The binder covers a surface of the ribonuclease VapC formed by several helices and their adjoining loops, where leucine, valine, phenylalanine and proline side chains lie among charged and polar ones. It is a minibinder of 70 residues that meets this surface with two helices. All structures and effects on binding described here are computed estimates, and none has been tested by experiment.

Target sequence: MTTAVLDASAILALLRGEPGADKVKAVLPGAAVTTVNLSEVVGHFARNGIAEADVRSVLGPLPLERIPFDEDLAYAAGTLLPLTRTAGLSLGDRACLALARRLGVPAVTADRPWRGIAGAVGVAVDVIR

Starting binder sequence: DPEERAIDSRLIRKVNKAPAAKLRALDARAGEFGPEELINKTFDIIEEESGKFQKQLSKELGEYRKRKGL

Here is the predicted structure of the unmutated complex.
């Protein structure tokens, strides 16, 4: 049973040992991530010149479920746009929140502005730092 | 400051790549472990490398800032 949804910033915090990494470690078993947010993490590796094979070796063993960004999530993420406008959330941010809302579980992020829109979206937000 | 960003960029590239070989080696032996044990070993590898990164980052930024009087 999925207990939380992570965005890219939370996953990166774990991998880099940033403040909040211990919170991410604690929730990672049983967590999910959308493939949009996964792509954002992969992009951070690629920007730093890390070959895909190495990226797969680092991300693949992480004990979290990868949820395809399907048509239903696309509509859900799109409809969140007016509710998250004040925080300037990306498509990936809205994909994370849409999945968390569908599952009825917290969204876990390093991005403090998510706190301000949690009520409007109807998703519990756990900011790790 | 270009020097500070260069320290950051170099170390970030290192911490992103450093666990890859160890995690590949762990995966090659995955059949030797139960699921919970494999998860713990994965975290151990990640935390070992991220801990090294954080220590080195703190050291290099601290030395840089002392040279600059910051």
């Amino acid at each position: 049973m999925t207990t939380a949804v992570l965005d890219a910033s939370a996953i990166l915090a774990l991998l880099r040992g940033e403040p909040g990494a211990d919170k991410v470690k604690a929730v990672l078993p049983g967590a999910a991530v959308t493939t949009v947010n996964l792509s954002e993490v992969v992009g951070h590796f690629a920007r730093n010149g890390i070959a895909e094979a190495d990226v797969r070796s680092v991300l693949g063993p992480l004990p979290l479920e990868r949820i395809p960004f399907d048509e239903d999530l696309a509509y859900a993420a799109g409809t969140l746009l007016p509710l998250t406008r004040t925080a300037g959330l990306s498509l990936g941010d809205r994909a994370c929140l849409a999945l968390a809302r569908r599952l009825g579980v917290p969204a876990v992020t390093a991005d403090r502005p998510w706190r301000g829109i949690a009520g409007a979206v109807g998703v519990a937000v756990d900011v790790i730092r | 400051d270009p020097e500070e960003r260069a320290i950051d960029s170099r170390l970030i590239r290192k911490v992103n790549k450093a666990p890859a070989a160890k995690l590949r080696a762990l995966d090659a032996r995955a059949g030797e472990f139960g699921p919970e044990e494999l998860i713990n070993k994965t975290f151990d590898i990640i935390e070992e490398e991220s801990g090294k990164f954080q220590k080195q980052l703190s050291k290099e930024l601290g030395e840089y800032r002392k040279r600059k009087g910051l």

In the starting complex, the binder's first helix runs across target F45, N48, I50 and V58, and its R24 forms a salt bridge with target D54 and a hydrogen bond with target S57. The second helix reaches from target P61 and P63 to target L15, R16 and G17. Along it, binder F43 nestles among target K25, L28, P29 and P63, while binder E47 pairs with target K25 but lies near the like charge of target D22. Each variant is compared with the parent sequence, meaning the best design up to that point.

R13L replaces a first-helix arginine that rests against target N48. Given this substitution, the model expects greatly diminished binding. The variant cannot be placed reliably on the target; a long polar side chain may suit the asparagine's surroundings better than leucine does.

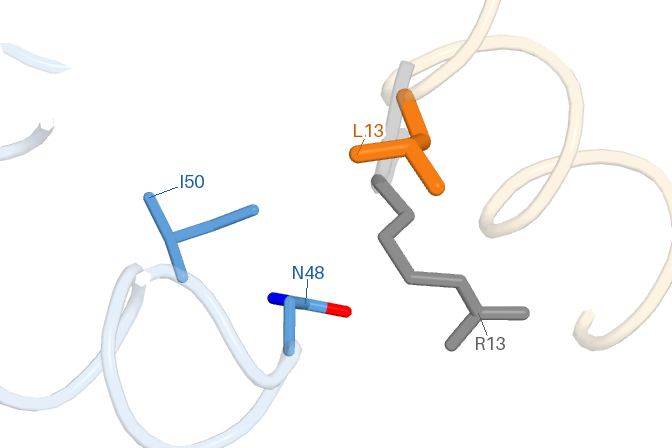
R13L, overlaid on the parent's pose, with the old side chain in gray, the new one in orange, and target N48 and I50 in blue. Only one of the repeated predictions is pictured each time, with dashes for its possible hydrogen bonds; the discussion ignores those that don't recur across predictions.

F53Q exchanges a second-helix phenylalanine, which lies against target R16, for glutamine. It is predicted to worsen binding sharply. No dependable bound arrangement emerges, possibly because glutamine lacks the broad face that an aromatic ring offers to an arginine.

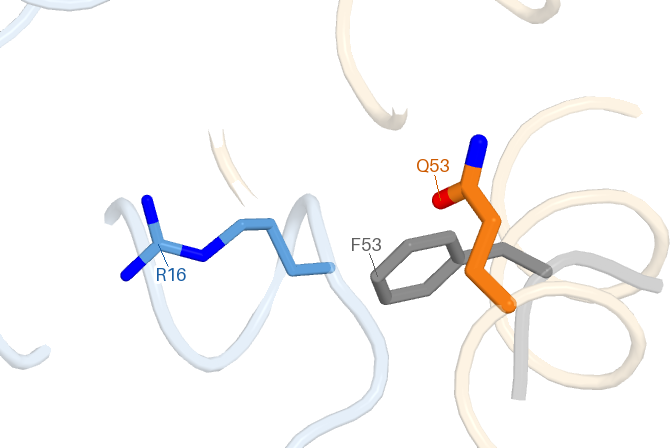
F53Q beside target R16.

A20V enlarges a first-helix alanine that touches target D54. The binder bearing it is predicted to engage the target far less tightly than the parent sequence does. Its position on the target becomes uncertain. Valine branches at the beta carbon, next to the backbone, which may crowd this site or destabilize the helix.

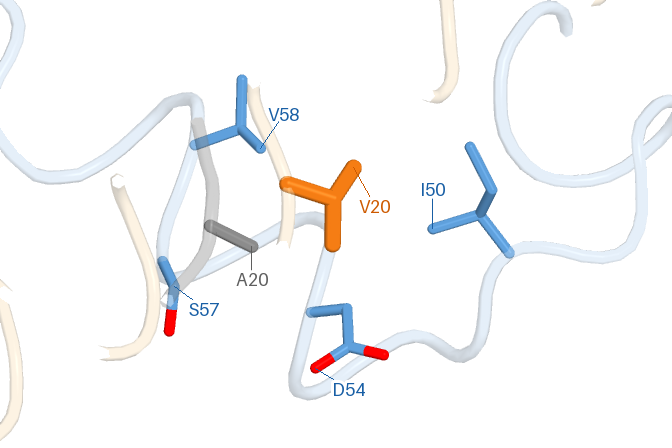
A20V with target I50, D54, S57 and V58.

L23H puts histidine in place of a first-helix leucine that contacts target V58. Swapped into the parent sequence, it severely impairs modeled binding. There is no trustworthy complex to inspect, but the starting interface may be too marginal to accommodate a polar ring beside the valine.

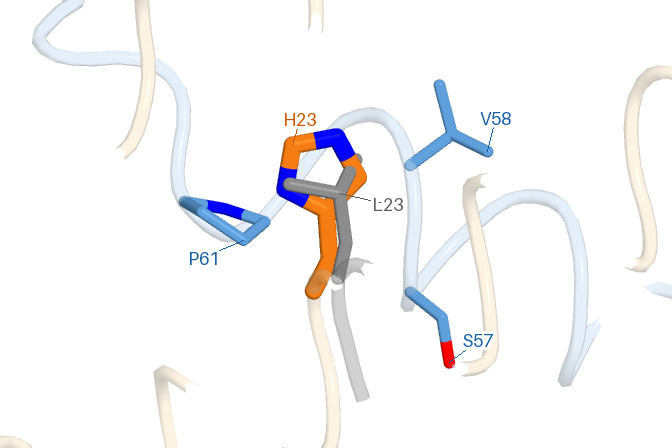
L23H with target S57, V58 and P61.

N16M replaces a first-helix asparagine that sits against target F45 and I50. Given this change, the model expects greatly improved binding, and the variant becomes the parent sequence. Methionine keeps both contacts, and its flexible, nonpolar chain probably suits these hydrophobic partners better than an amide does. Elsewhere, binder D8 gains a salt bridge with target R16, binder S9 a hydrogen bond with target N48, and binder I12 a contact with target H44, while binder P19 loses its packing against target V58.

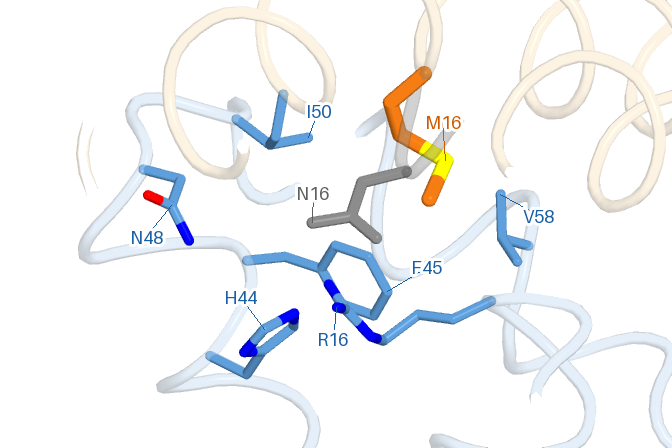
N16M with target R16, H44, F45, N48, I50 and V58.

A20T introduces threonine at the binder alanine next to target D54. It is predicted to worsen binding and is not kept. Threonine still touches that aspartate, but binder I12 loses target H44. Since threonine shares valine's beta branch, shape is a plausible cause of both results.

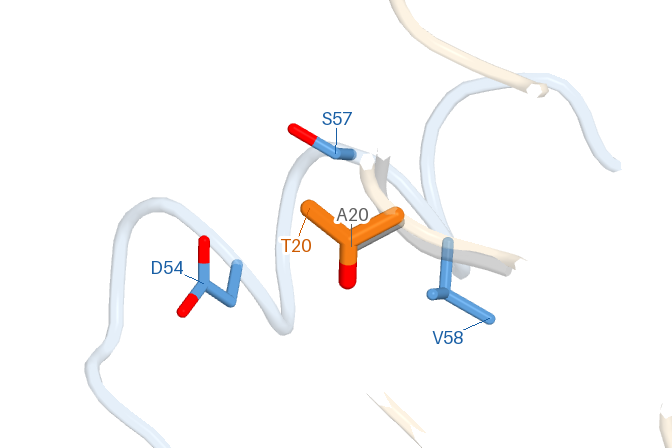
A20T with target D54, S57 and V58.

L23P alters the binder leucine that now contacts both V58 and P61 of the target. This variant is expected to bind far less tightly than the parent sequence. The model finds no convincing placement for it, probably because proline, lacking a backbone amide hydrogen, disrupts the first helix.

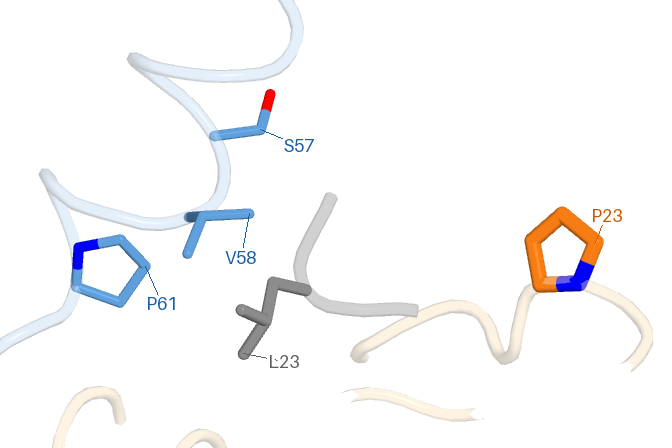
L23P, overlaid on the parent's pose, with target S57, V58 and P61.

I12L exchanges a first-helix isoleucine, in contact with target H44, F45, N48 and I50, for its isomer. The swap does not appreciably alter predicted binding, so the parent sequence stands. Leucine keeps these partners except H44, and binder R13 gains a contact with target G49. The two nonpolar shapes appear about equally suitable.

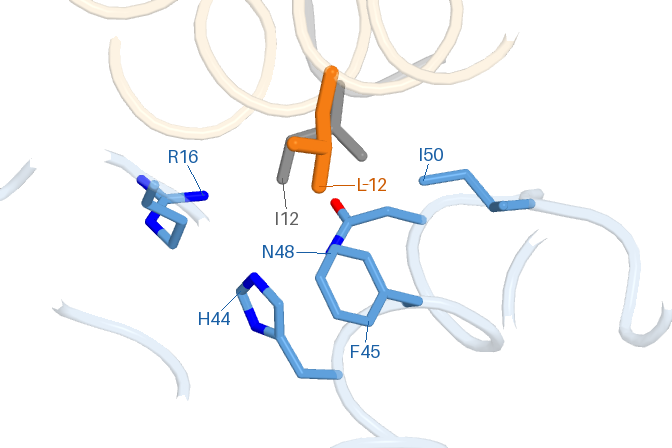
I12L with target R16, H44, F45, N48 and I50.

L57P replaces a second-helix leucine that only grazes target R16. With this substitution, the model expects much weaker binding. The complex is no longer well defined. So slight a contact is unlikely to explain the loss; more probably, proline distorts the helix that presents binder F53 and Q54.

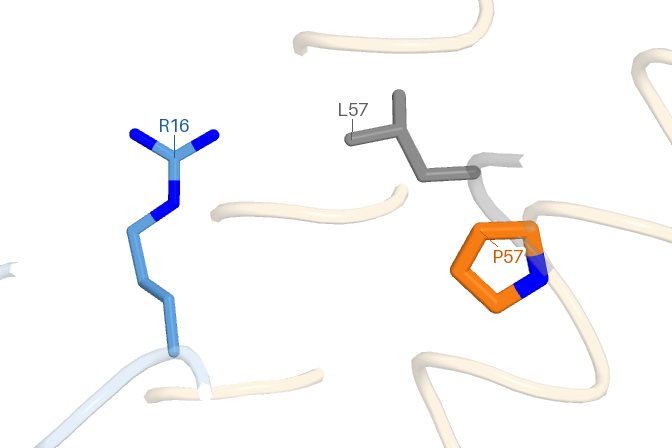
L57P beside target R16.

V15M changes a first-helix valine that has no consistent contact with the target. It is predicted to improve binding and is carried forward alongside N16M. Methionine makes no consistent contact either, and packing is lost between binder R24 and target S57 and between binder Q54 and target R16. The contacts do not explain the gain, although methionine's greater preference for helices may contribute.

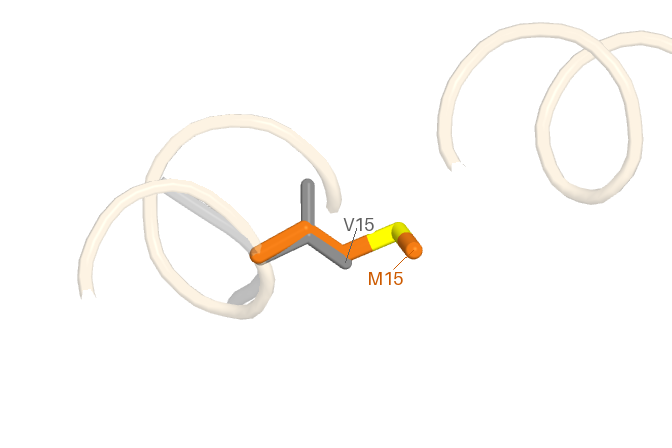
V15M, with no target residue near enough to be drawn.

P19M replaces a first-helix proline that merely brushes target V58. The resulting binder is predicted to engage the target more tightly than the parent sequence, and takes its place. Methionine now rests against that valine. Binder R13 gains a hydrogen bond to the backbone of target N48 and a contact with target I50, while binder I12 trades target I50 for target R16. Added hydrophobic contact and a more regular helix are both plausible reasons, and this variant cannot separate them.

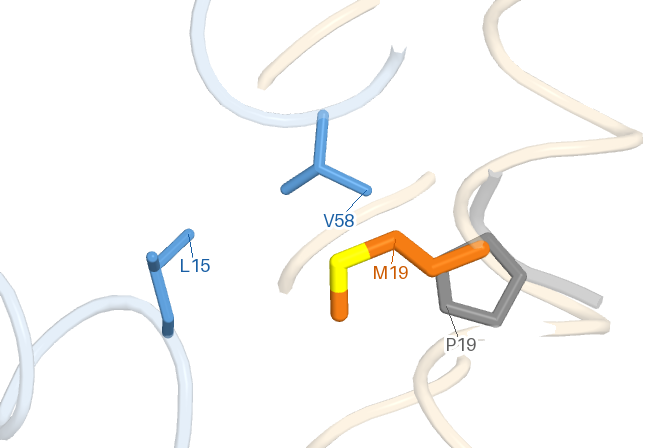
P19M with target L15 and V58.

T42V turns the hydroxyl of a second-helix threonine, which lies against target P61, into a methyl group. In the parent sequence, the change has little effect on computed binding and is not adopted. Valine keeps the proline contact, suggesting that shape matters more here than the hydroxyl.

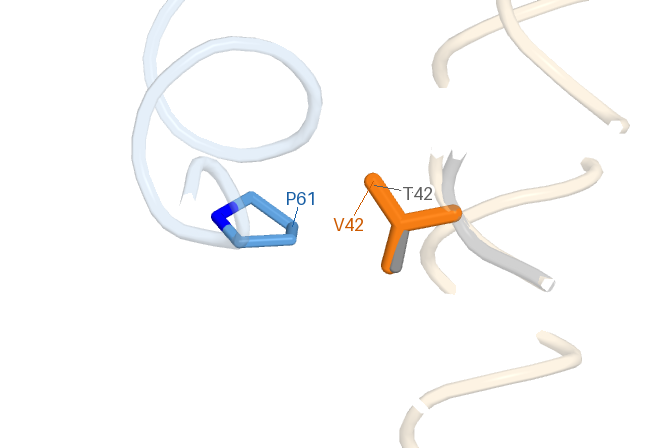
T42V beside target P61.

I12V shortens the binder isoleucine that now touches target R16 and N48. Given valine, the model expects essentially unaltered binding, and isoleucine stays. The smaller side chain contacts target F45 instead, so one contact may compensate for the others.

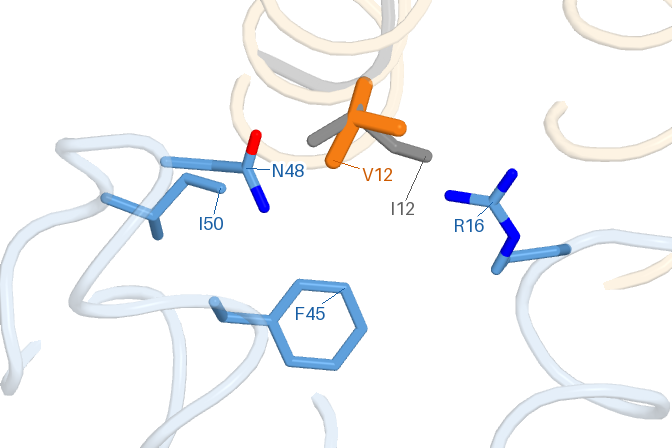
I12V with target R16, F45, N48 and I50.

A20Q places glutamine at the binder alanine adjoining target D54. It is predicted to leave binding about the same and is not retained. The aspartate contact persists, binder R24 gains a hydrogen bond to the backbone of target A53, and binder R13 loses its bond to the backbone of target N48. Tolerance of glutamine suggests that beta branching, more than size, troubles valine and threonine, though each is assessed in a different parent.

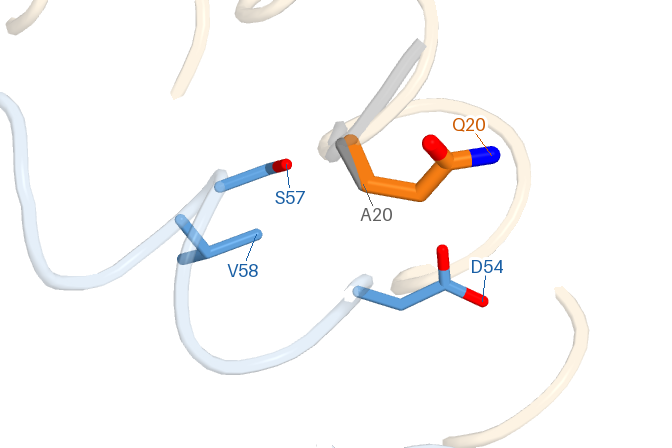
A20Q with target D54, S57 and V58.

S50V replaces a second-helix serine in contact with target R16. The binder bearing it is modeled to hold the target about as tightly as the parent sequence, which is kept. Valine touches target L15 instead, apparently an even trade despite the hydrophobic pairing.

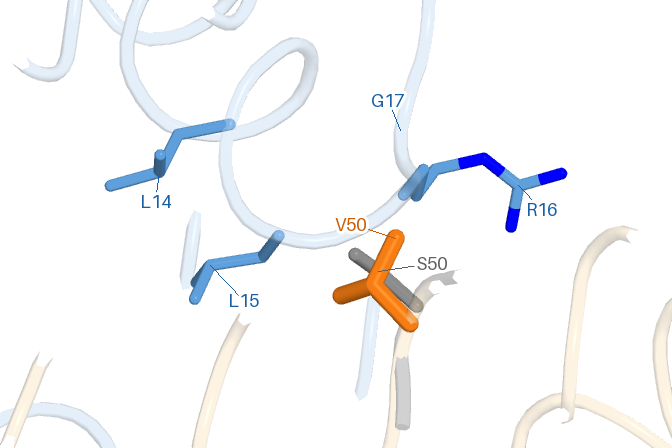
S50V with target L14, L15, R16 and G17.

L23Y substitutes tyrosine for the binder leucine lying against target V58. The exchange makes no clear difference to predicted binding and is set aside. Tyrosine spreads across target S57, V58 and P61, while binder I12 loses target N48. Broader coverage at this position seems to bring no net benefit.

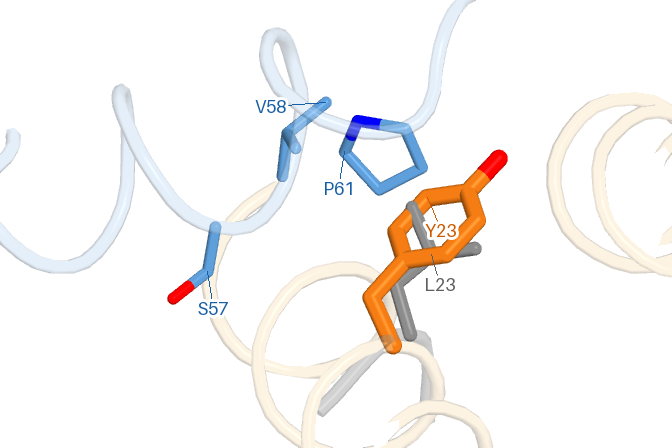
L23Y with target S57, V58 and P61.

L23S reduces the same leucine, next to target V58, to a small polar residue. Here the model expects roughly unchanged binding, and leucine remains. Serine only skims target S57 and V58, and binder R24 loses its packing against target S57. This parent evidently depends little on bulk at position 23, so the histidine result may reflect the weaker starting interface or something particular to histidine.

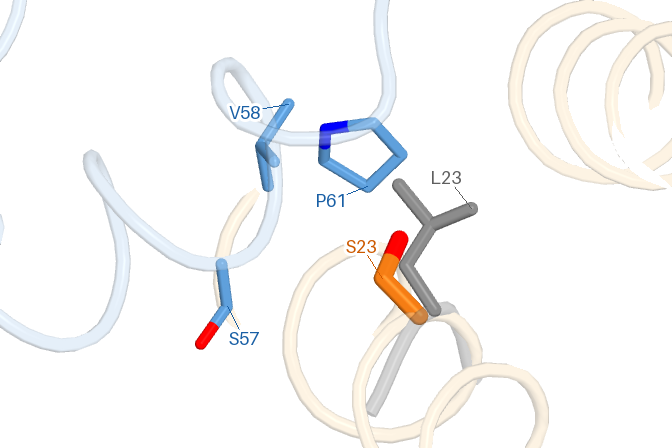
L23S with target S57, V58 and P61.

P35R changes a second-helix proline that makes no sustained target contact. It is predicted to leave binding much as it is and is not carried forward. Arginine likewise finds no lasting partner. This proline lies near the start of its helix, where proline is generally well tolerated, which may be why removing it gains nothing.

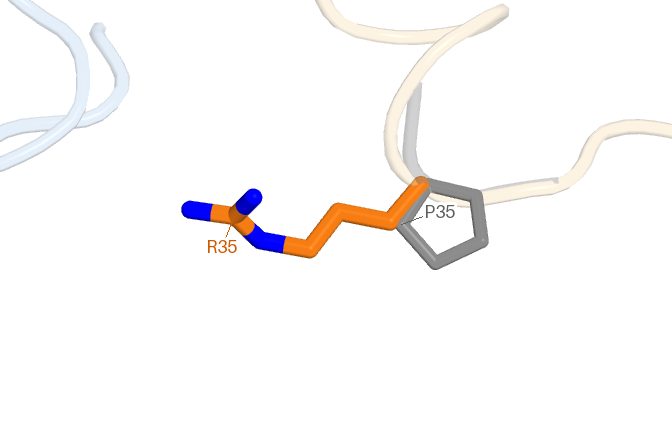
P35R, with no target residue near enough to be drawn.

I12L is now applied to the parent carrying M15, M16 and M19, in which the isoleucine touches target R16 and N48. The variant is predicted to bind about as tightly as that parent and is not adopted. Leucine keeps both partners and adds target F45 and I50, again suggesting that similar aliphatic side chains are interchangeable here.

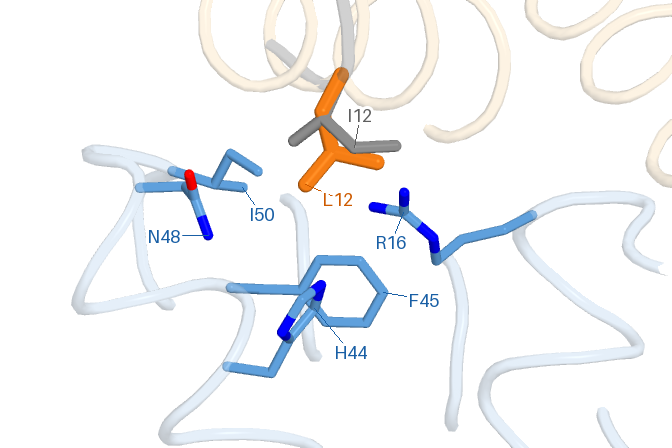
I12L with target R16, H44, F45, N48 and I50.

The best design overall is V15M+N16M+P19M. It is predicted to bind far better than the starting design, and its interface is modeled with confidence.

Final binder sequence: DPEERAIDSRLIRKMMKAMAAKLRALDARAGEFGPEELINKTFDIIEEESGKFQKQLSKELGEYRKRKGL

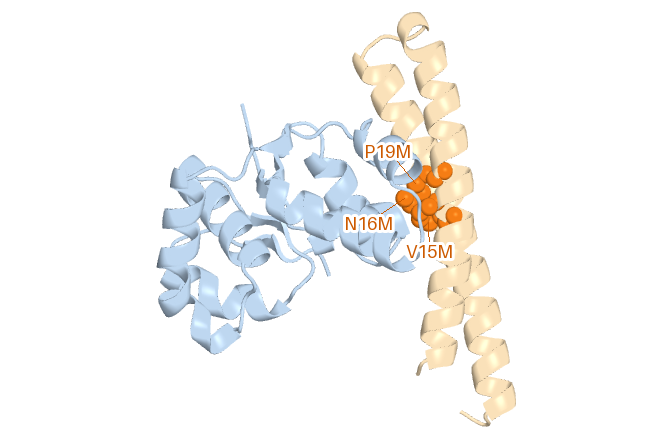
The whole final complex, with the target in pale blue, the binder in pale orange, and side chains that differ from the start as orange spheres.

Against this target, the predictions favor flexible hydrophobic side chains in the middle of the binder's first helix. Methionine at position 16 gives the largest gain and, in the final complex, meets target F45, I50 and V58. Methionine at 19 adds contact with target V58, and methionine at 15 helps without a steady target contact. The predictions also favor keeping binder R13 beside target N48 and the aromatic binder F53 against target R16, although each preference rests on a single substitution in the starting design. Binder F43, I39 and I46 supply further nonpolar contact, and binder D8, R24 and E47 form salt bridges with target R16, D54 and K25, respectively, but no variant tests their contributions.

There is modeled latitude for isoleucine, leucine or valine at binder position 12, for valine at 42 and 50, and, with the three methionines present, for tyrosine or serine at 23. Position 20 is best left as alanine, with glutamine tolerated. The predictions disfavor beta-branched residues at 20, histidine at 23 at least in the starting design, and proline within the helices at 19, 23 or 57.